Client: Which surface of the target does my nanobody cover? The target is the tellurite resistance protein TerB from Poseidonocella, possibly just one domain of it.

Target sequence: MGYERGAVPVGSLKALPQGEARLIRTLRMWCAGPDHQAEVWAEMCERLGGVRARQGLKQFEALVGLMIEHGRRPMMRHGVACDCVGADEAIFAHFVAAAASGDRDEAVLLASLLVRADLALHAVSSAELVGLMVMGEGGRTEAPDCAAPQAPHGATLH

Starting nanobody: QVQLVESGGGLVQPGGSLRLSCAASGFTFRLAIMYWVRQAPGKGPEWLSHMLPSESSAKYTDSVKGRFTISRDNAKNTLYLQMNSLKPDDTAVYYCVADVYSSDDGYYWGQGTQVTVSS

In silico complex, binder last:
């Protein structure tokens, strides 16, 4: 798939399952800078609570980092407000969905389109949790969703 | 340059009320999880309450349910704790704490404000 072909519209966010649409929006926002990254954090906290949001976002950050540092080519994304789904975004969504559903053979094949083959298994491992935390519905727990805050590293309280 | 500055503490008689405020700066307040934590003399920190980024979602520890109310005003970058029916056991330094997501897993803590409940 050529560089400009990665941006070719192949669908609409409104036509996608809610989880896949959320994943693509999350990717766009995460890559759009710190203010949008904070919006991702807030959305995940509202849906999952702080503990699960942190777990999921760390894995998402790691997965995106693999694609940026070790991707086969730059992954094209549409803008945060765009309703269109690009070809690269669709491949990413299919990859994460396959990993989260346990279709490991398909997930590895799709990962090989996104990153170097020797990193495909690492990408699948991250995508398994990303699919659960980013694509899944809100938390299954009714319990408090935040751990007790720890003091800043090296700081002393009274 | 995150700053959290608590105010509104002081001396109050048992059964009295206080309202704590926490002025926030250096981060996007409306996108943070906000907490109230207290530390009584000789004890470790005790989580009391938190509020998700929305102004309507709050949770409390059992010891303060029904007596304390957390609220936030995202337009004013301010967190509040309304404390009613205060007891001597509520004597502590009260801290405002923020979580805005960090790769270091750290929280931002204010300096604290003293609350003393005594006859």
């Amino acid at each position: 798939m050529g560089y400009e072909r990665g941006a070719v519209p192949v669908g609409s966010l409104k036509a996608l399952p809610q989880g896949e649409a959320r994943l693509i929006r999350t990717l766009r926002m995460w890559c759009a800078g710190p203010d949008h990254q904070a919006e991702v954090w807030a959305e995940m906290c509202e849906r999952l609570g702080g503990v699960r949001a942190r777990q999921g976002l760390k894995q998402f950050e790691a997965l995106v980092g693999l694609m940026i540092e070790h991707g086969r080519r730059p992954m094209m994304r549409h803008g945060v407000a765009c309703d269109c789904v690009g070809a690269d975004e669709a491949i990413f969504a299919h990859f994460v969905a396959a990993a989260a559903s346990g279709d490991r053979d398909e997930a590895v094949l799709l990962a090989s389109l996104l990153v170097r083959a020797d990193l495909a298994l690492h990408a699948v491992s991250s995508a398994e949790l990303v699919g659960l935390m980013v694509m899944g519905e809100g938390g299954r727990t009714e319990a408090p969703d935040c751990a007790a805050p720890q003091a800043p590293h090296g700081a002393t309280l009274h | 340059q995150v700053q959290l500055v608590e105010s509104g503490g002081g001396l109050v008689q048992p059964g009295g009320s206080l309202r704590l405020s926490c002025a926030a700066s250096g981060f996007t307040f409306r996108l943070a999880i906000m907490y109230w934590v207290r530390q009584a003399p000789g004890k470790g920190p005790e989580w009391l309450s938190h509020m998700l980024p929305s102004e309507s979602s709050a949770k409390y520890t059992d010891s303060v349910k029904g007596r304390f109310t957390i609220s936030r005003d995202n337009a004013k970058n301010t967190l509040y704790l309304q404390m009613n029916s205060l007891k001597p056991d509520d004597t502590a330094v009260y801290y405002c704490v923020a979580d805005v997501y960090s790769s270091d897993d750290g929280y931002y803590w204010g300096q604290g404000t003293q609350v003393t409940v005594s006859s």

Consultant: It covers a helical patch of the target, between Trp30 and Glu61, and a loop running from around Cys146 to the C-terminus. Numbering is sequential along each chain, with no antibody scheme. Every structure and effect here is a computed prediction, unconfirmed by experiment. Each mutant is compared with the template, meaning the best design so far.

Client: Tell me what D99V does to affinity for the target.

Consultant: It lowers predicted affinity sharply. Asp99, in the binder's CDR3, forms a salt bridge with the target's Arg54. Valine has no charge to offer that arginine, which probably explains why the mutant has no reliable pose.

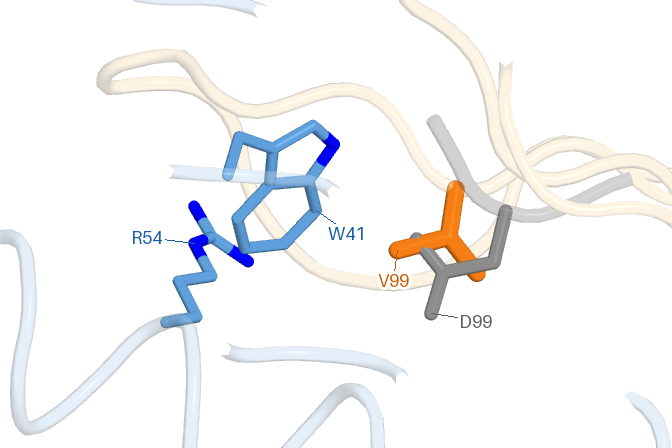
D99V near the target's Trp41 and Arg54, with the old side chain gray, the new one orange and target residues blue. The close-ups each come from a single predicted structure, whose polar contacts are dashed; the text follows the consensus of the predictions, so the two can differ.

Client: Compared with the template, does L52I have improved binding?

Consultant: No, predicted binding declines. Leu52 in CDR2 rests against the target's Glu46, while the isoleucine mutant cannot be placed with confidence. The two side chains are the same size, so branching nearer the backbone may be what fits poorly.

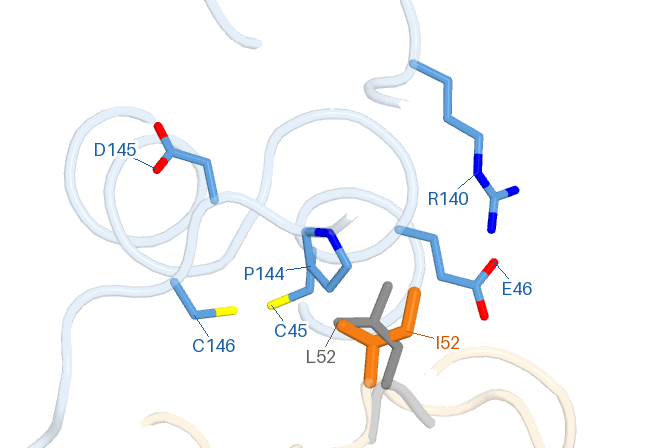
L52I with target residues including Cys45, Glu46 and Cys146.

Client: If we introduce I33W, should we expect the binder to improve?

Consultant: No, expect a large decline. Ile33 in CDR1 touches the target's Trp41, Cys45 and Cys146, spanning helix and loop. The mutant's placement is uncertain, plausibly because an indole ring is too bulky for that junction.

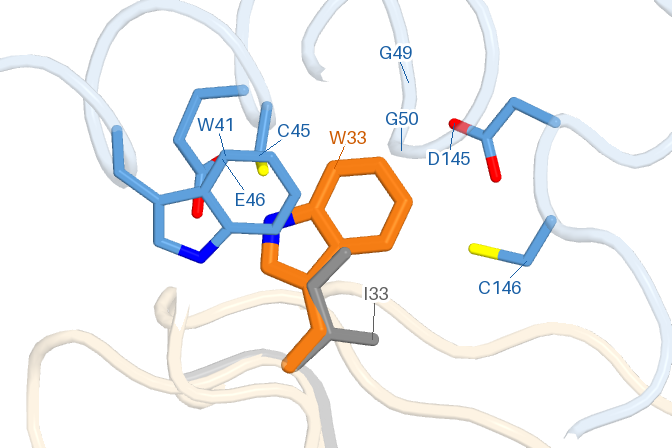
I33W laid onto the earlier design's pose, with target residues including Trp41, Cys45 and Cys146.

Client: Were the binder to carry R30K, how would it fare?

Consultant: Likely on par with the template. Arg30 in CDR1 makes a salt bridge with the target's Glu39. Lysine keeps the charge but finds no stable partner, while elsewhere the binder's Gln39 meets the target's His158. The bridge seems dispensable, though the template keeps arginine.

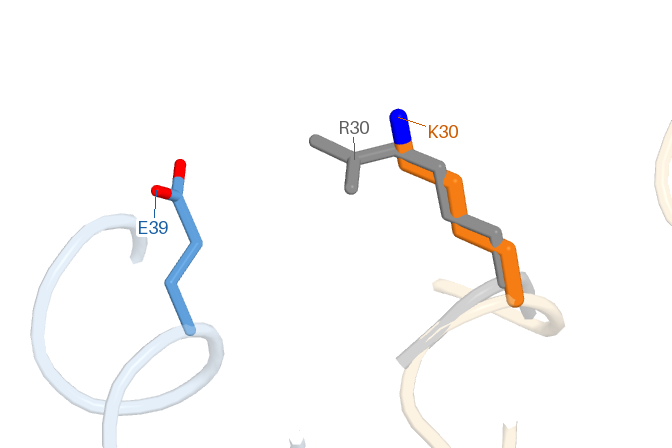
R30K beside the target's Glu39.

Client: Is the Y107A mutant predicted to bind more strongly?

Consultant: No, it probably binds more weakly, though that prediction is tentative. Tyr107 in CDR3 lies against the target's Pro149, and aromatic rings stack well on proline. Alanine removes the ring, which may be why no convincing pose emerges.

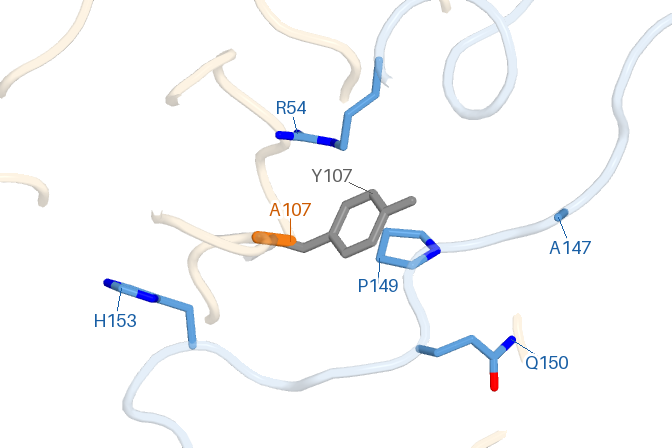
Y107A with target residues including Arg54, Pro149 and Gln150.

Client: What does P53S do to affinity?

Consultant: It lowers it, by prediction. Pro53 in CDR2 sits against Ala42 and Glu46 on the target's helix, whereas the serine mutant has no dependable pose. Proline may supply both a nonpolar surface and a stiffer loop.

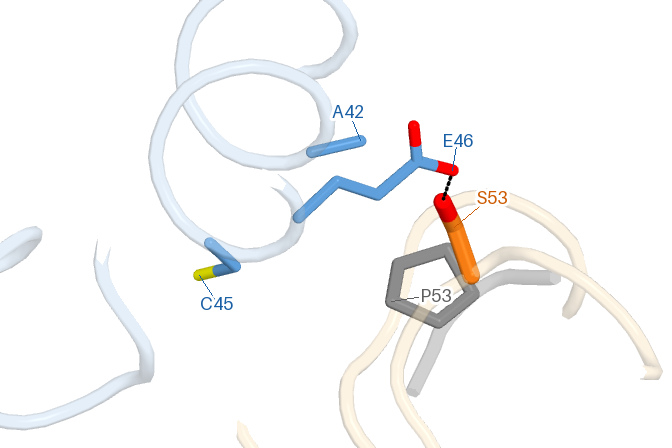
P53S facing the target's Ala42, Cys45 and Glu46.

Client: Does D99E improve binding over the template?

Consultant: Yes, predicted binding improves. Glutamate keeps aspartate's salt bridge to the target's Arg54 and also packs against its Trp41. The binder's Val100 gains a backbone hydrogen bond to Arg54 and its Pro53 reaches the target's Cys45, although framework Val93 leaves the target's His158. The extra methylene seems to seat the same charge more snugly. This mutant becomes the template.

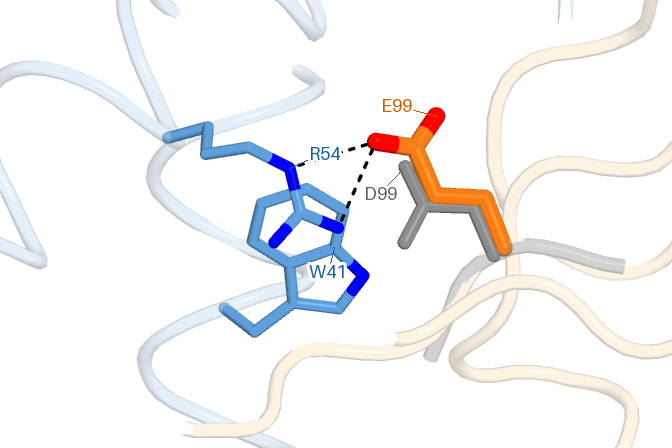
D99E with the target's Trp41 and Arg54.

Client: If we add I33F, should we expect an improvement?

Consultant: No, expect a steep decline. Isoleucine's contacts with the target's Trp41, Cys45 and Cys146 give way to an uncertain pose. Phenylalanine is hydrophobic too, so this result, like tryptophan's, suggests the site has little room for a ring.

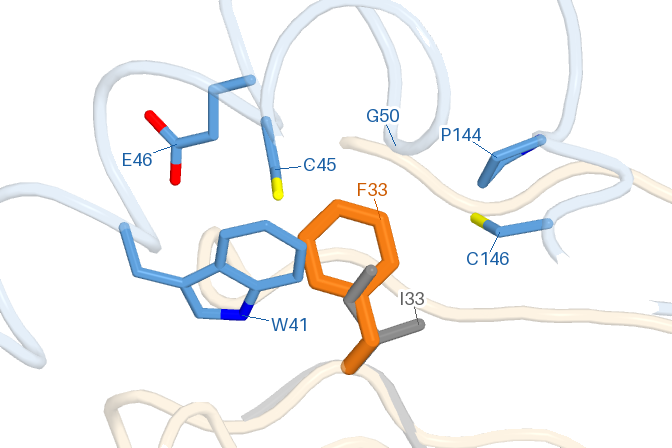
I33F with target residues including Trp41, Cys45 and Cys146.

Client: How would a binder carrying E99P fare against the template?

Consultant: Likely far worse. Glu99 engages the target's Trp41 and Arg54, and with proline the complex has no trustworthy arrangement. As with valine, the negative charge is gone, and proline may also distort CDR3.

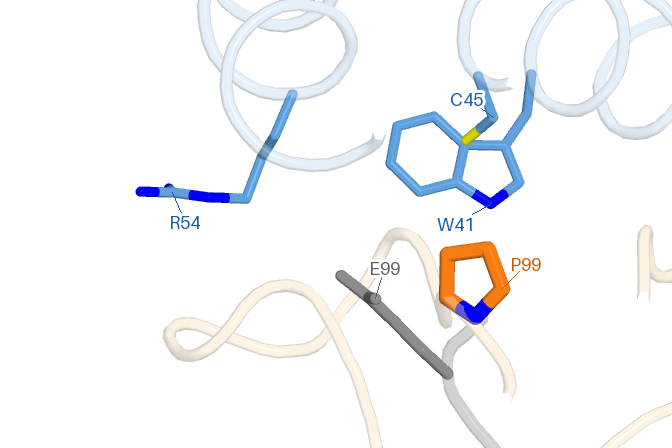
E99P near the target's Trp41, Cys45 and Arg54.

Client: Is I33T predicted to bind more strongly?

Consultant: No, it appears to bind much more weakly, and its pose is unresolved. Threonine branches like isoleucine but is smaller and polar, so it presumably fills the space by the target's Trp41, Cys45 and Cys146 poorly. Together with the aromatic mutants, this suggests a need for nonpolar character at just the right size.

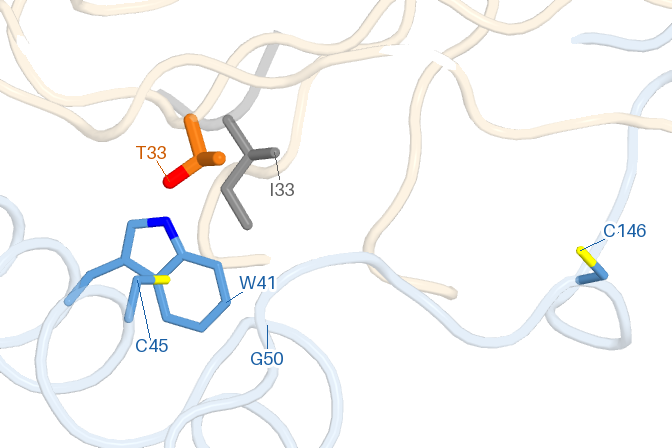
I33T with the target's Trp41, Cys45, Gly50 and Cys146.

Client: Tell me what S102T does to affinity.

Consultant: It raises predicted affinity. Ser102 in CDR3 only grazes the target's Arg54 and Lys58, and threonine merely brushes Arg54, so the contacts do not explain the gain. The substitution joins D99E in the template.

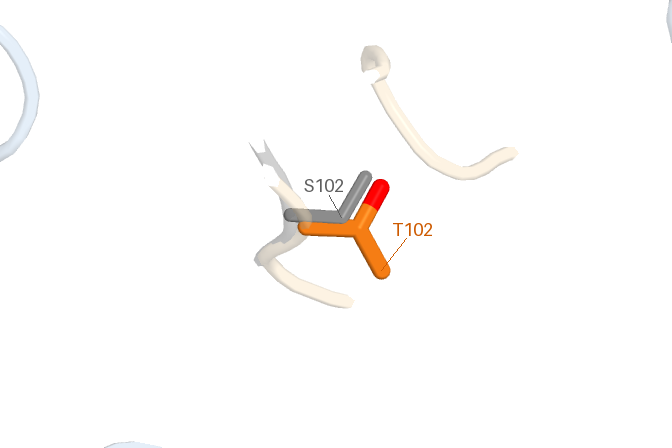
S102T, with no target residue close enough to be drawn.

Client: Compared with that template, does E99N have improved binding?

Consultant: No, predicted binding falls a long way. Glutamate's hold on the target's Trp41 and Arg54 is replaced by no clear pose. Asparagine resembles the starting aspartate in shape and can form hydrogen bonds, but it is neutral. With valine and proline also faring badly, charge looks like the essential feature.

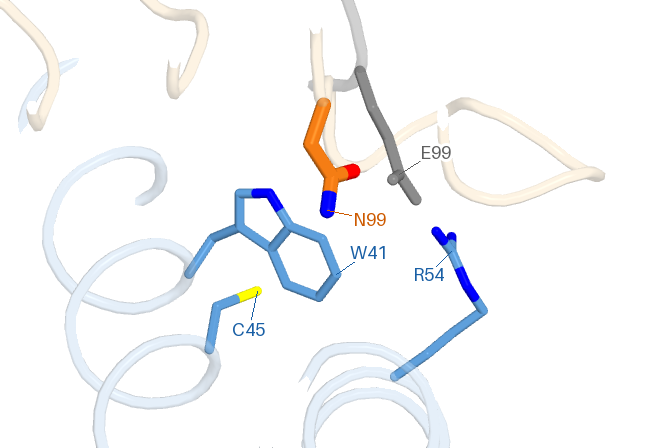
E99N near the target's Trp41, Cys45 and Arg54.

Client: If we introduce D105W, should the binder improve?

Consultant: No, expect a large decline. Asp105 in CDR3 forms salt bridges with the target's Arg54 and Lys58. Tryptophan instead packs against the target's Trp41, Arg54 and Leu57, and the pose shifts. The binder's Tyr101 leaves the target's Lys58 and picks up Gln37. The binder's His50 loses the target's Cys146, and its Val100 loses the hydrogen bond to Arg54. New packing apparently cannot repay the lost charge pairing and the displacement.

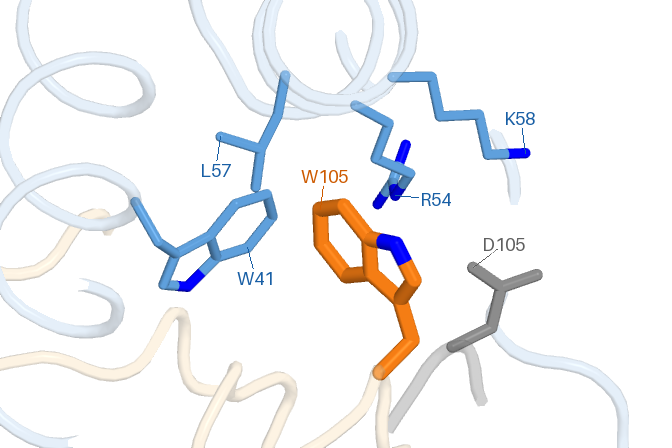
D105W, with the old binder laid onto the new pose, beside the target's Trp41, Arg54, Leu57 and Lys58.

Client: Were the binder to carry L31P, how would it fare?

Consultant: Likely about level with the template. Leu31 in CDR1 touches the target's Ala38, Glu39 and Ala42 and makes a backbone hydrogen bond to Trp41. Proline retains only that bond and the Ala38 contact, and the binder's Pro53 slips off the target's Glu46. The lost packing seems to matter little, but with no gain, leucine stays.

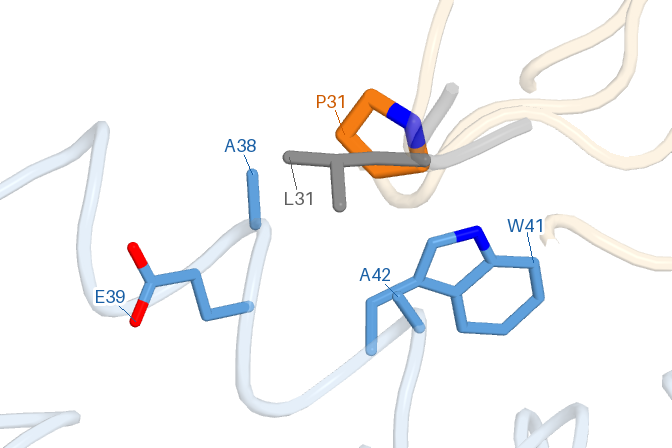
L31P with the target's Ala38, Glu39, Trp41 and Ala42.

Client: Is H50Y predicted to bind more strongly?

Consultant: No, it appears to bind more weakly. His50 in CDR2 contacts the target's Cys146, whereas tyrosine contacts Pro149. The binder's Tyr107 moves from Pro149 to Pro152, its Trp47 takes over the target's Ala151 from Trp109, and its Leu31 loses the backbone bond to Trp41. The larger ring may push the target's loop into a less favorable fit.

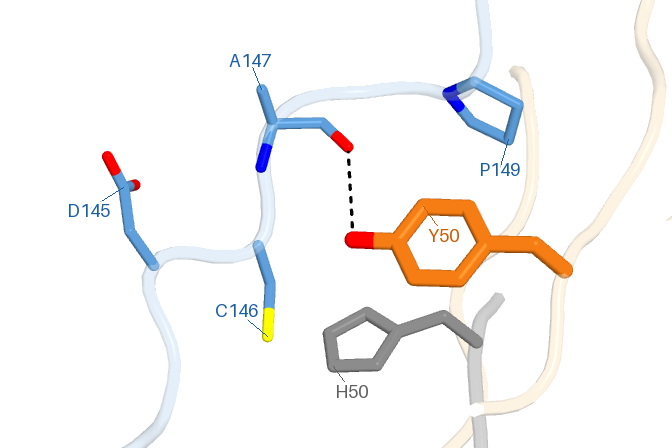
H50Y beside the target's Asp145, Cys146, Ala147 and Pro149.

Client: Which design is best overall?

Consultant: The one carrying D99E+S102T. It is predicted to bind far better than the starting nanobody, with moderate confidence in the modelled interface.

Final sequence: QVQLVESGGGLVQPGGSLRLSCAASGFTFRLAIMYWVRQAPGKGPEWLSHMLPSESSAKYTDSVKGRFTISRDNAKNTLYLQMNSLKPDDTAVYYCVAEVYTSDDGYYWGQGTQVTVSS

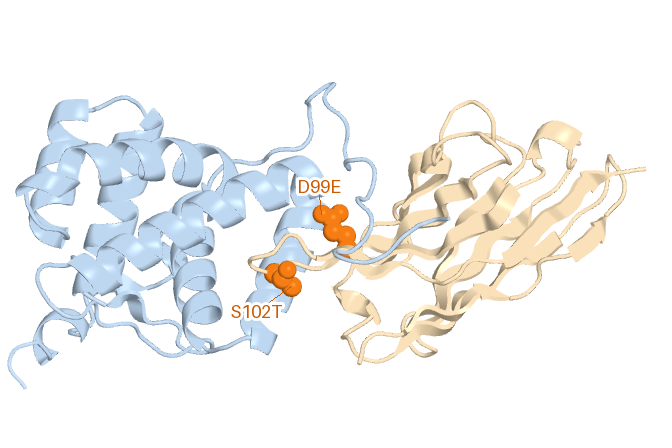
The whole final complex, with the target pale blue, the binder pale orange and the side chains that differ from the start as orange spheres.

Client: What does this target want from a binder?

Consultant: The predictions favor acidic CDR3 residues facing the target's Arg54 and Lys58: glutamate at binder position 99, where it also reaches the target's Trp41, and aspartate at 105. They prefer threonine to serine at 102, for unclear reasons. They also favor closely fitted packing from the binder's Ile33, His50, Leu52 and Pro53, and probably the ring of Tyr107 against the target's Pro149. The binder's Tyr101 on the helical patch and Trp109 on the loop make broad contacts, but their importance is untested. Binder positions 30 and 31 tolerate the substitutions tried. The predictions argue against neutral residues at 99, bulky rings at 33, 50 or 105, and small polar side chains at 33 or 53.